# Swaps in a minibinder against UPF0102 protein CQR46_0717

The target is the Bifidobacterium UPF0102 protein CQR46_0717.

Target sequence: MTIATPVSPAIRTLDDAHSDLTFAQWSHRLTDPTLPARTLGRYGEAATCQWLRERSWHILDVNWRTRYGEIDIIALTPHRTIVFMEVKTRRTTRYGLPQEAVHPAKQMNLRRAATQWLTQQTPKVPHIGIRFDVMAVQVHGDEVHMHHIPEAF

Starting binder: NKKRLIKKFKKLIKKLFKRSPKLKKRIRKLLGNLGVVDPNIDNIDDVDFSGFDVLDILDVILVLKNFLESIGIDDVDFSEFDEIFSEEEASAFQ

A model of the two together, with the target as the first chain:
Amino acid sequence: MTIATPVSPAIRTLDDAHSDLTFAQWSHRLTDPTLPARTLGRYGEAATCQWLRERSWHILDVNWRTRYGEIDIIALTPHRTIVFMEVKTRRTTRYGLPQEAVHPAKQMNLRRAATQWLTQQTPKVPHIGIRFDVMAVQVHGDEVHMHHIPEAF
Amino acid sequence: NKKRLIKKFKKLIKKLFKRSPKLKKRIRKLLGNLGVVDPNIDNIDDVDFSGFDVLDILDVILVLKNFLESIGIDDVDFSEFDEIFSEEEASAFQ
Repeated sequence: MTIATPVSPAIRTLDDAHSDLTFAQWSHRLTDPTLPARTLGRYGEAATCQWLRERSWHILDVNWRTRYGEIDIIALTPHRTIVFMEVKTRRTTRYGLPQEAVHPAKQMNLRRAATQWLTQQTPKVPHIGIRFDVMAVQVHGDEVHMHHIPEAF
Repeated sequence: NKKRLIKKFKKLIKKLFKRSPKLKKRIRKLLGNLGVVDPNIDNIDDVDFSGFDVLDILDVILVLKNFLESIGIDDVDFSEFDEIFSEEEASAFQ
């Protein structure tokens, strides 16, 4: 019985954000070598949204802009952690793990943007914590590799 | 106005930290994620607010309030901040 739990009615999601294609379909589009850098980034964000949805995350917001900067994806884990996620998409010819550090000045700007997002939700999003993650999307030929870095900063 | 706000905030945090070690850990993690607490600072009195304006600090207080409510802690009195919130609202409408 879930009628005594207000969480579901209180959660706003962007159920259709990037949901017109599956993760597999977005991944296929990422392998197009003719994509301009801006489009590659947008497709990486779309693929990431679908990757998260397949793992039962809820997408709360995308491309949230403040005076401090932009947060690529804001999502809720199945365990009720709000995750502010940066997506880094790149085409690579090298094997190995990417360097996905977020510059300290950007880290602070993202924390301030997240603080503003948290104050602006109506209704409030019930949660047990917040976290900052990175998703590194590597496109290598016809393969797409998703490297989720939880608690990246 | 900022010094008064910081003093009240630090006093509230110390009170919350005394309630339980588990709550202390959760609040420290939240404040760290909001950029308020350096992970190497154990004492709230050592926290530096020089990079925060009054509105930034008020946002942090509101996030903390909503977080506590989300984890089932609704017996904390935030009314001591009401006057400061009202003063800033009035200024913002000028």

All structures and binding effects described here were predicted by a model, not measured in a laboratory.

## Design 1: Gly35Ser/Phe52Met/Ile71Glu

These swaps were predicted to be strongly deleterious, so the starting binder remained the parent, the best design so far. Loop residues Gly35 and Phe52 had only grazed the target, as had Ile71 in helix 3. The variant had no reliable placement, leaving the cause unclear.

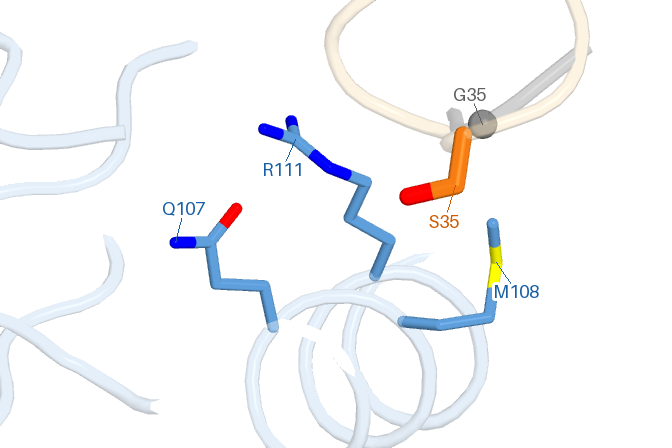
Gly35Ser overlaid on the parent's pose near target Met108 and Arg111, with old side chains gray, new ones orange and target residues blue. Throughout, dashed lines are the polar contacts of just the one model drawn; only those that persist from model to model count as bonds in the text.

## Design 2: Asn33Thr/Phe52Tyr

The modelled interaction got stronger, and this design became the parent. In helix 2, Asn33 had hydrogen-bonded to the backbone of target Ile130. Thr33 gave up that bond, kept its backbone bond to target Arg111, and nestled against both Ile130 and Phe132, a nonpolar patch that may suit its methyl group. Tyr52 leaned more fully on target Arg112, and binder Leu34 reached Ile130.

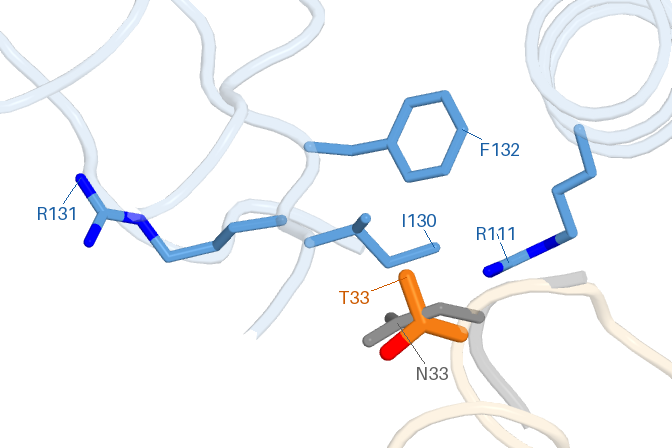
Asn33Thr beside target Arg111, Ile130 and Phe132.

## Design 3: Arg28Gln/Val63Ala

This pair was predicted to weaken binding and was dropped. Position 28 in helix 2 made no lasting contact either way. In helix 3, Val63 had rested against target Thr115 and Leu118, which the smaller alanine only brushed. That loss may have mattered, although binder Leu34 gained contact with target Thr115, and binder Ser70 with target Pro126.

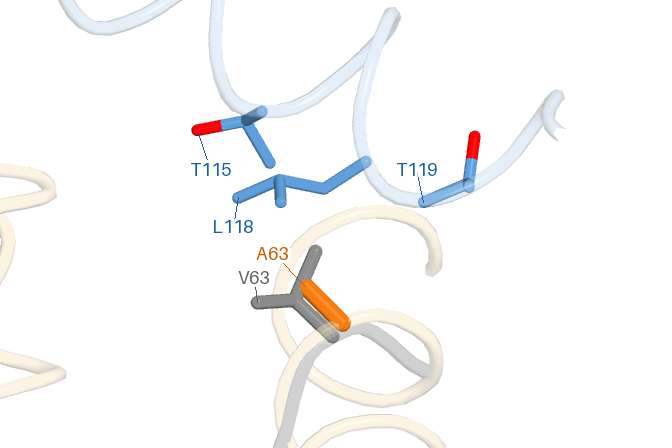
Val63Ala facing target Thr115, Leu118 and Thr119.

## Design 4: Leu30Phe/Val63Ala/Ala92Gln

By the model, this design was more likely to bind, and it became the parent. Phe30 in helix 2 met target Ile130 as leucine had, but offered a broader hydrophobic face. Ala63 this time held contact with target Leu118, while position 92 in helix 4 stayed off the interface. Binder Leu34 and Ser70 gained the same contacts as in design 3, and Asp59 drew back from target Thr119. Since Val63Ala appeared in both designs, its effect evidently could not be read apart from the accompanying swaps.

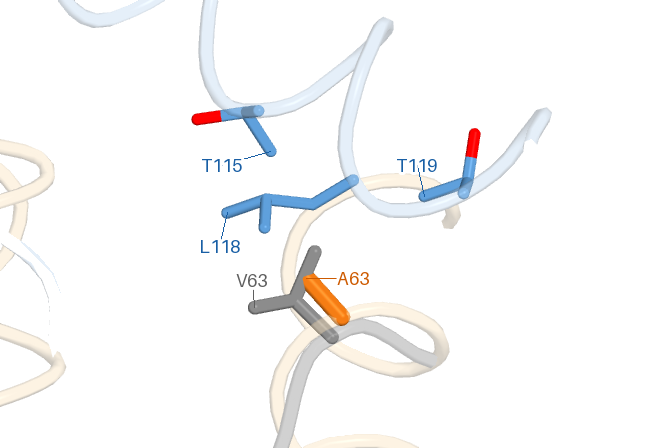
Val63Ala with target Thr115, Leu118 and Thr119.

## Design 5: Tyr52Asn/Asn66Ser/Ser70Ile

Predicted binding weakened sharply, and the parent stayed. Asn52 only skimmed target Arg112, much as tyrosine did in this parent. In helix 3, Ser66 still touched target Lys124, and Ile70 added Lys124 to serine's contacts with target Pro126 and His127. However, binder Asp53 and Asp56 lost their salt bridges to target Arg67, and Ala63 left target Leu118. The bulkier isoleucine may have shifted the helix.

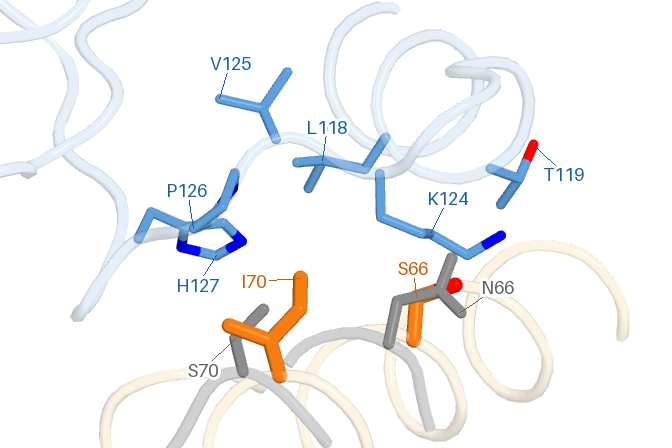
Ser70Ile and Asn66Ser near target Lys124, Pro126 and His127.

## Design 6: Phe30Trp/Asp53Pro

The model rated this pair highly deleterious, and it was discarded. With no dependable complex to inspect, only the old contacts offered clues. Tryptophan may have been too large for Phe30's place against target Ile130, and proline removed the loop charge that paired with target Arg67.

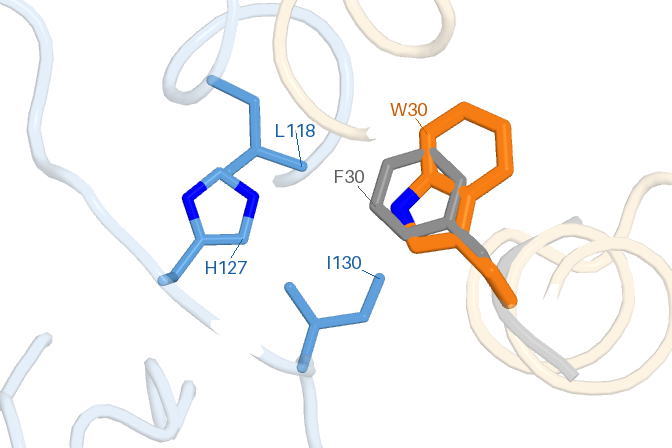
Phe30Trp overlaid on the parent's pose near target Leu118, His127 and Ile130.

## Design 7: Asp53Tyr/Phe67Leu

The modelled interaction got weaker, so neither swap was kept. Leu67 in helix 3 preserved phenylalanine's contact with target Ile128. Tyr53, however, found no steady partner, and both its predecessor's salt bridge to target Arg67 and that of binder Asp56 disappeared. Losing this charge pairing seemed the likelier cause.

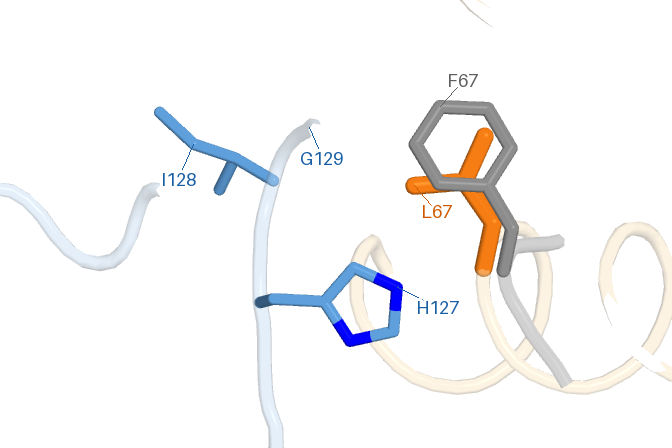
Phe67Leu beside target His127 and Ile128.

## Design 8: Phe30Leu/Leu34Arg/Glu69Leu

This variant was far less likely to bind, by the model, and was set aside without a convincing pose. Leu34 in helix 2 had lain against target Thr115 and Ile130, so arginine plausibly forced a charge into a largely nonpolar spot near target Arg111. Leucine at 30 had been tolerated earlier, and Glu69 in helix 3 had no stable contact in this parent.

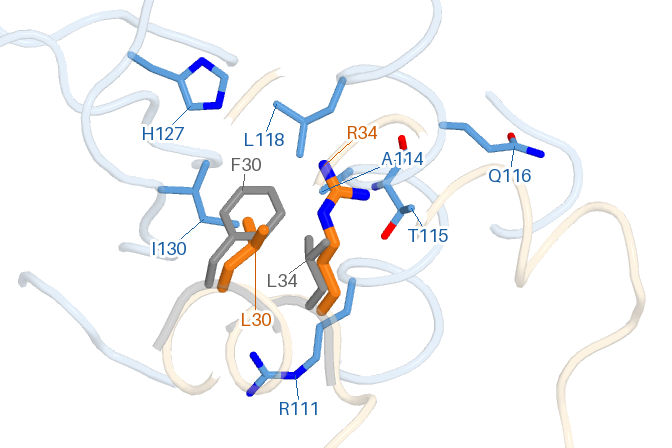
Leu34Arg and Phe30Leu overlaid on the parent's pose near target Arg111, Thr115 and Ile130.

## Design 9: Tyr52Phe/Val76Ile

These swaps were predicted to be neutral, and the parent was retained. Either ring at 52 lightly touched target Arg112, and loop position 76 stayed clear of the target. The tyrosine hydroxyl thus seemed dispensable, hinting that Thr33 had mattered more in design 2.

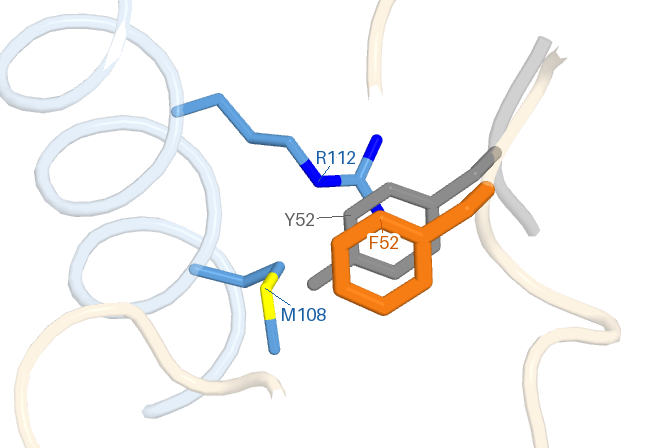
Tyr52Phe near target Met108 and Arg112.

## Design 10: Phe30Glu/Thr33Ala/Ile71Met

The combination was predicted to weaken binding greatly and was not carried forward. Glu30 hydrogen-bonded to target His127 but set a charge against hydrophobic Ile130. Ala33 kept the backbone bond to target Arg111 yet no longer reached Phe132, and Met71 lost isoleucine's faint contacts. Binder Arg26 also lost its hydrogen bond to the backbone of target Ile128, and binder Lys29 its salt bridge to target Glu151, suggesting that helix 2 had loosened.

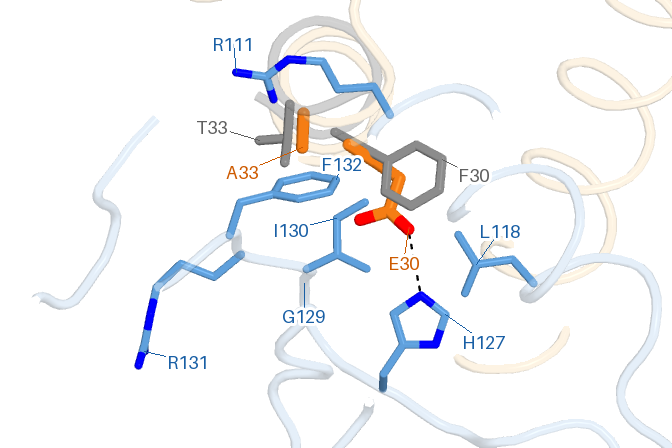
Thr33Ala and Phe30Glu near target His127, Ile130 and Phe132.

## Design 11: Leu34Ala/Asp53Ile/Glu69Gln

A large deleterious effect was predicted, leaving the parent unchanged. The model could not place this variant with confidence. Alanine shortened the side chain that had covered target Thr115 and Ile130, and isoleucine could not replace Asp53's salt bridge to target Arg67. Either seemed a likelier cause than the mild swap at 69.

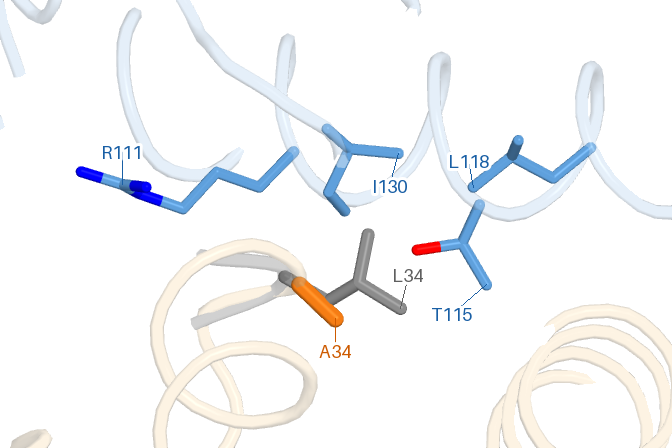
Leu34Ala overlaid on the parent's pose near target Thr115 and Ile130.

## Design 12: Asp53Gly/Asp56Asn/Asp59Tyr

Modelled binding became much weaker, and the design was dropped with its pose unresolved. Asp53 had paired with target Arg67, while Asp56 in helix 3 had bridged target Arg67 and Arg112 and hydrogen-bonded to Tyr68. Asp59 had merely skirted the target helix around Thr119. Stripping negative charge from opposite the arginines probably hurt.

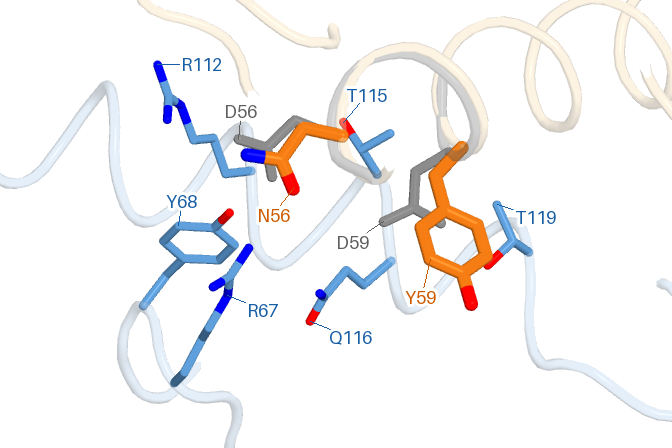
Asp56Asn and Asp59Tyr overlaid on the parent's pose near target Arg67, Tyr68, Arg112 and Thr119.

## Design 13: Asp56Glu/Phe85Arg/Phe93Gln

These swaps were predicted to be beneficial and formed the new parent. Glu56 preserved aspartate's salt bridges and hydrogen bond, and its longer chain also lay against target Tyr68, although binder Leu34 slipped off target Thr115. Positions 85 and 93 in helix 4 turned polar without engaging the target. Glu56 offered the most visible explanation but was never tested alone.

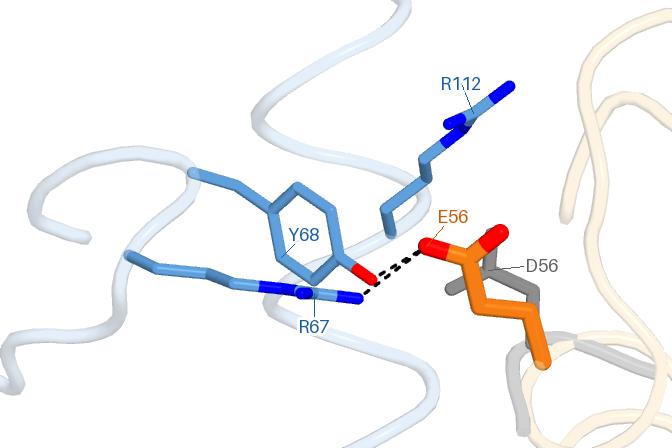
Asp56Glu with target Arg67, Tyr68 and Arg112.

## Design 14: Phe30Leu/Leu34Tyr/Asp59Asn

By the model, binding became much less likely, and the parent stood. No trustworthy pose emerged. Phe30 and Leu34 had shared target Ile130, and a bulky tyrosine at 34 may not have fitted there. The smaller residue at 30 or the lost charge at 59 could also have contributed.

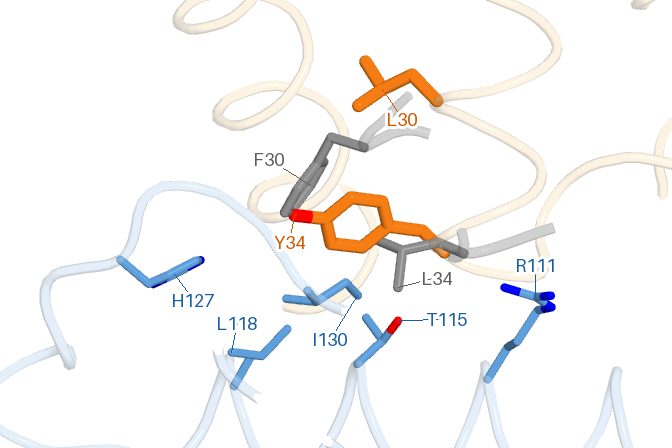
Leu34Tyr and Phe30Leu near target Thr115, Leu118 and Ile130.

## Design 15: Gly32Pro/Gly51Pro/Leu62Val

The predicted interaction weakened substantially, and the swaps were discarded. Local contacts survived: Pro32 grazed target Arg111, loop residue Pro51 kept the backbone bond to target Arg112, and Val62 in helix 3 still met target Thr119. Yet binder Arg26, Lys29 and Phe30 lost their respective partners, target Ile128, Glu151 and Ile130. Proline lacks a backbone amide hydrogen, so Pro32 may have distorted helix 2.

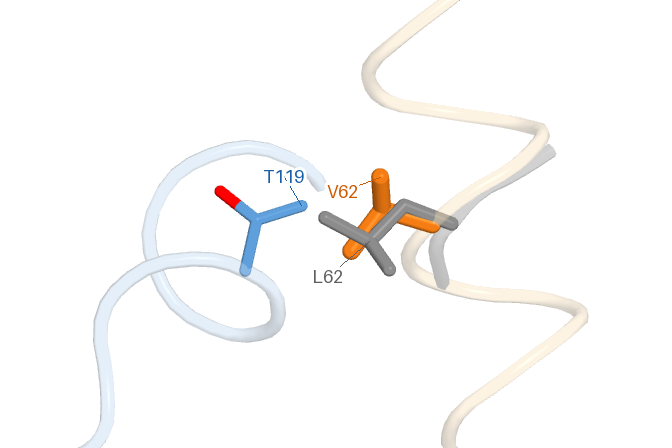
Leu62Val beside target Thr119.

## What the target wants from a binder

Design 13 was the best overall and was predicted to bind far better than the start. It carried Leu30Phe/Asn33Thr/Phe52Tyr/Asp56Glu/Val63Ala/Phe85Arg/Ala92Gln/Phe93Gln.

Final binder: NKKRLIKKFKKLIKKLFKRSPKLKKRIRKFLGTLGVVDPNIDNIDDVDFSGYDVLEILDVILALKNFLESIGIDDVDFSEFDEIRSEEEASQQQ

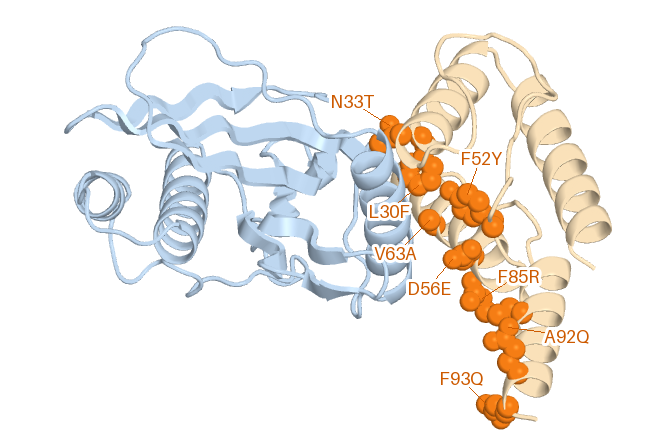
The final complex, with the target pale blue, the binder pale orange and side chains that differ from the start as orange spheres.

The predictions favored nonpolar cover for target Ile130 and Phe132, supplied by binder Phe30, Thr33 and Leu34, with Arg26 and Lys29 adding polar anchors nearby. They also favored acidic side chains at binder 53 and 56, facing target Arg67 and Arg112, with glutamate at 56 lying along Tyr68. Either phenylalanine or tyrosine served at 52.

Along helix 3, the best model placed nonpolar Val60, Leu62 and Ala63 against target Thr115, Thr119 and Leu118, and Phe67 and Ile71 against target Ile128. Polar Asn66, Glu69 and Ser70 engaged the target loop from Lys124 to His127.

The predictions argued against charge at binder 30 or 34, large size changes at 34, loss of the acids at 53 and 56, and proline within helix 2. Because swaps always came in groups, each of these preferences remains an inference.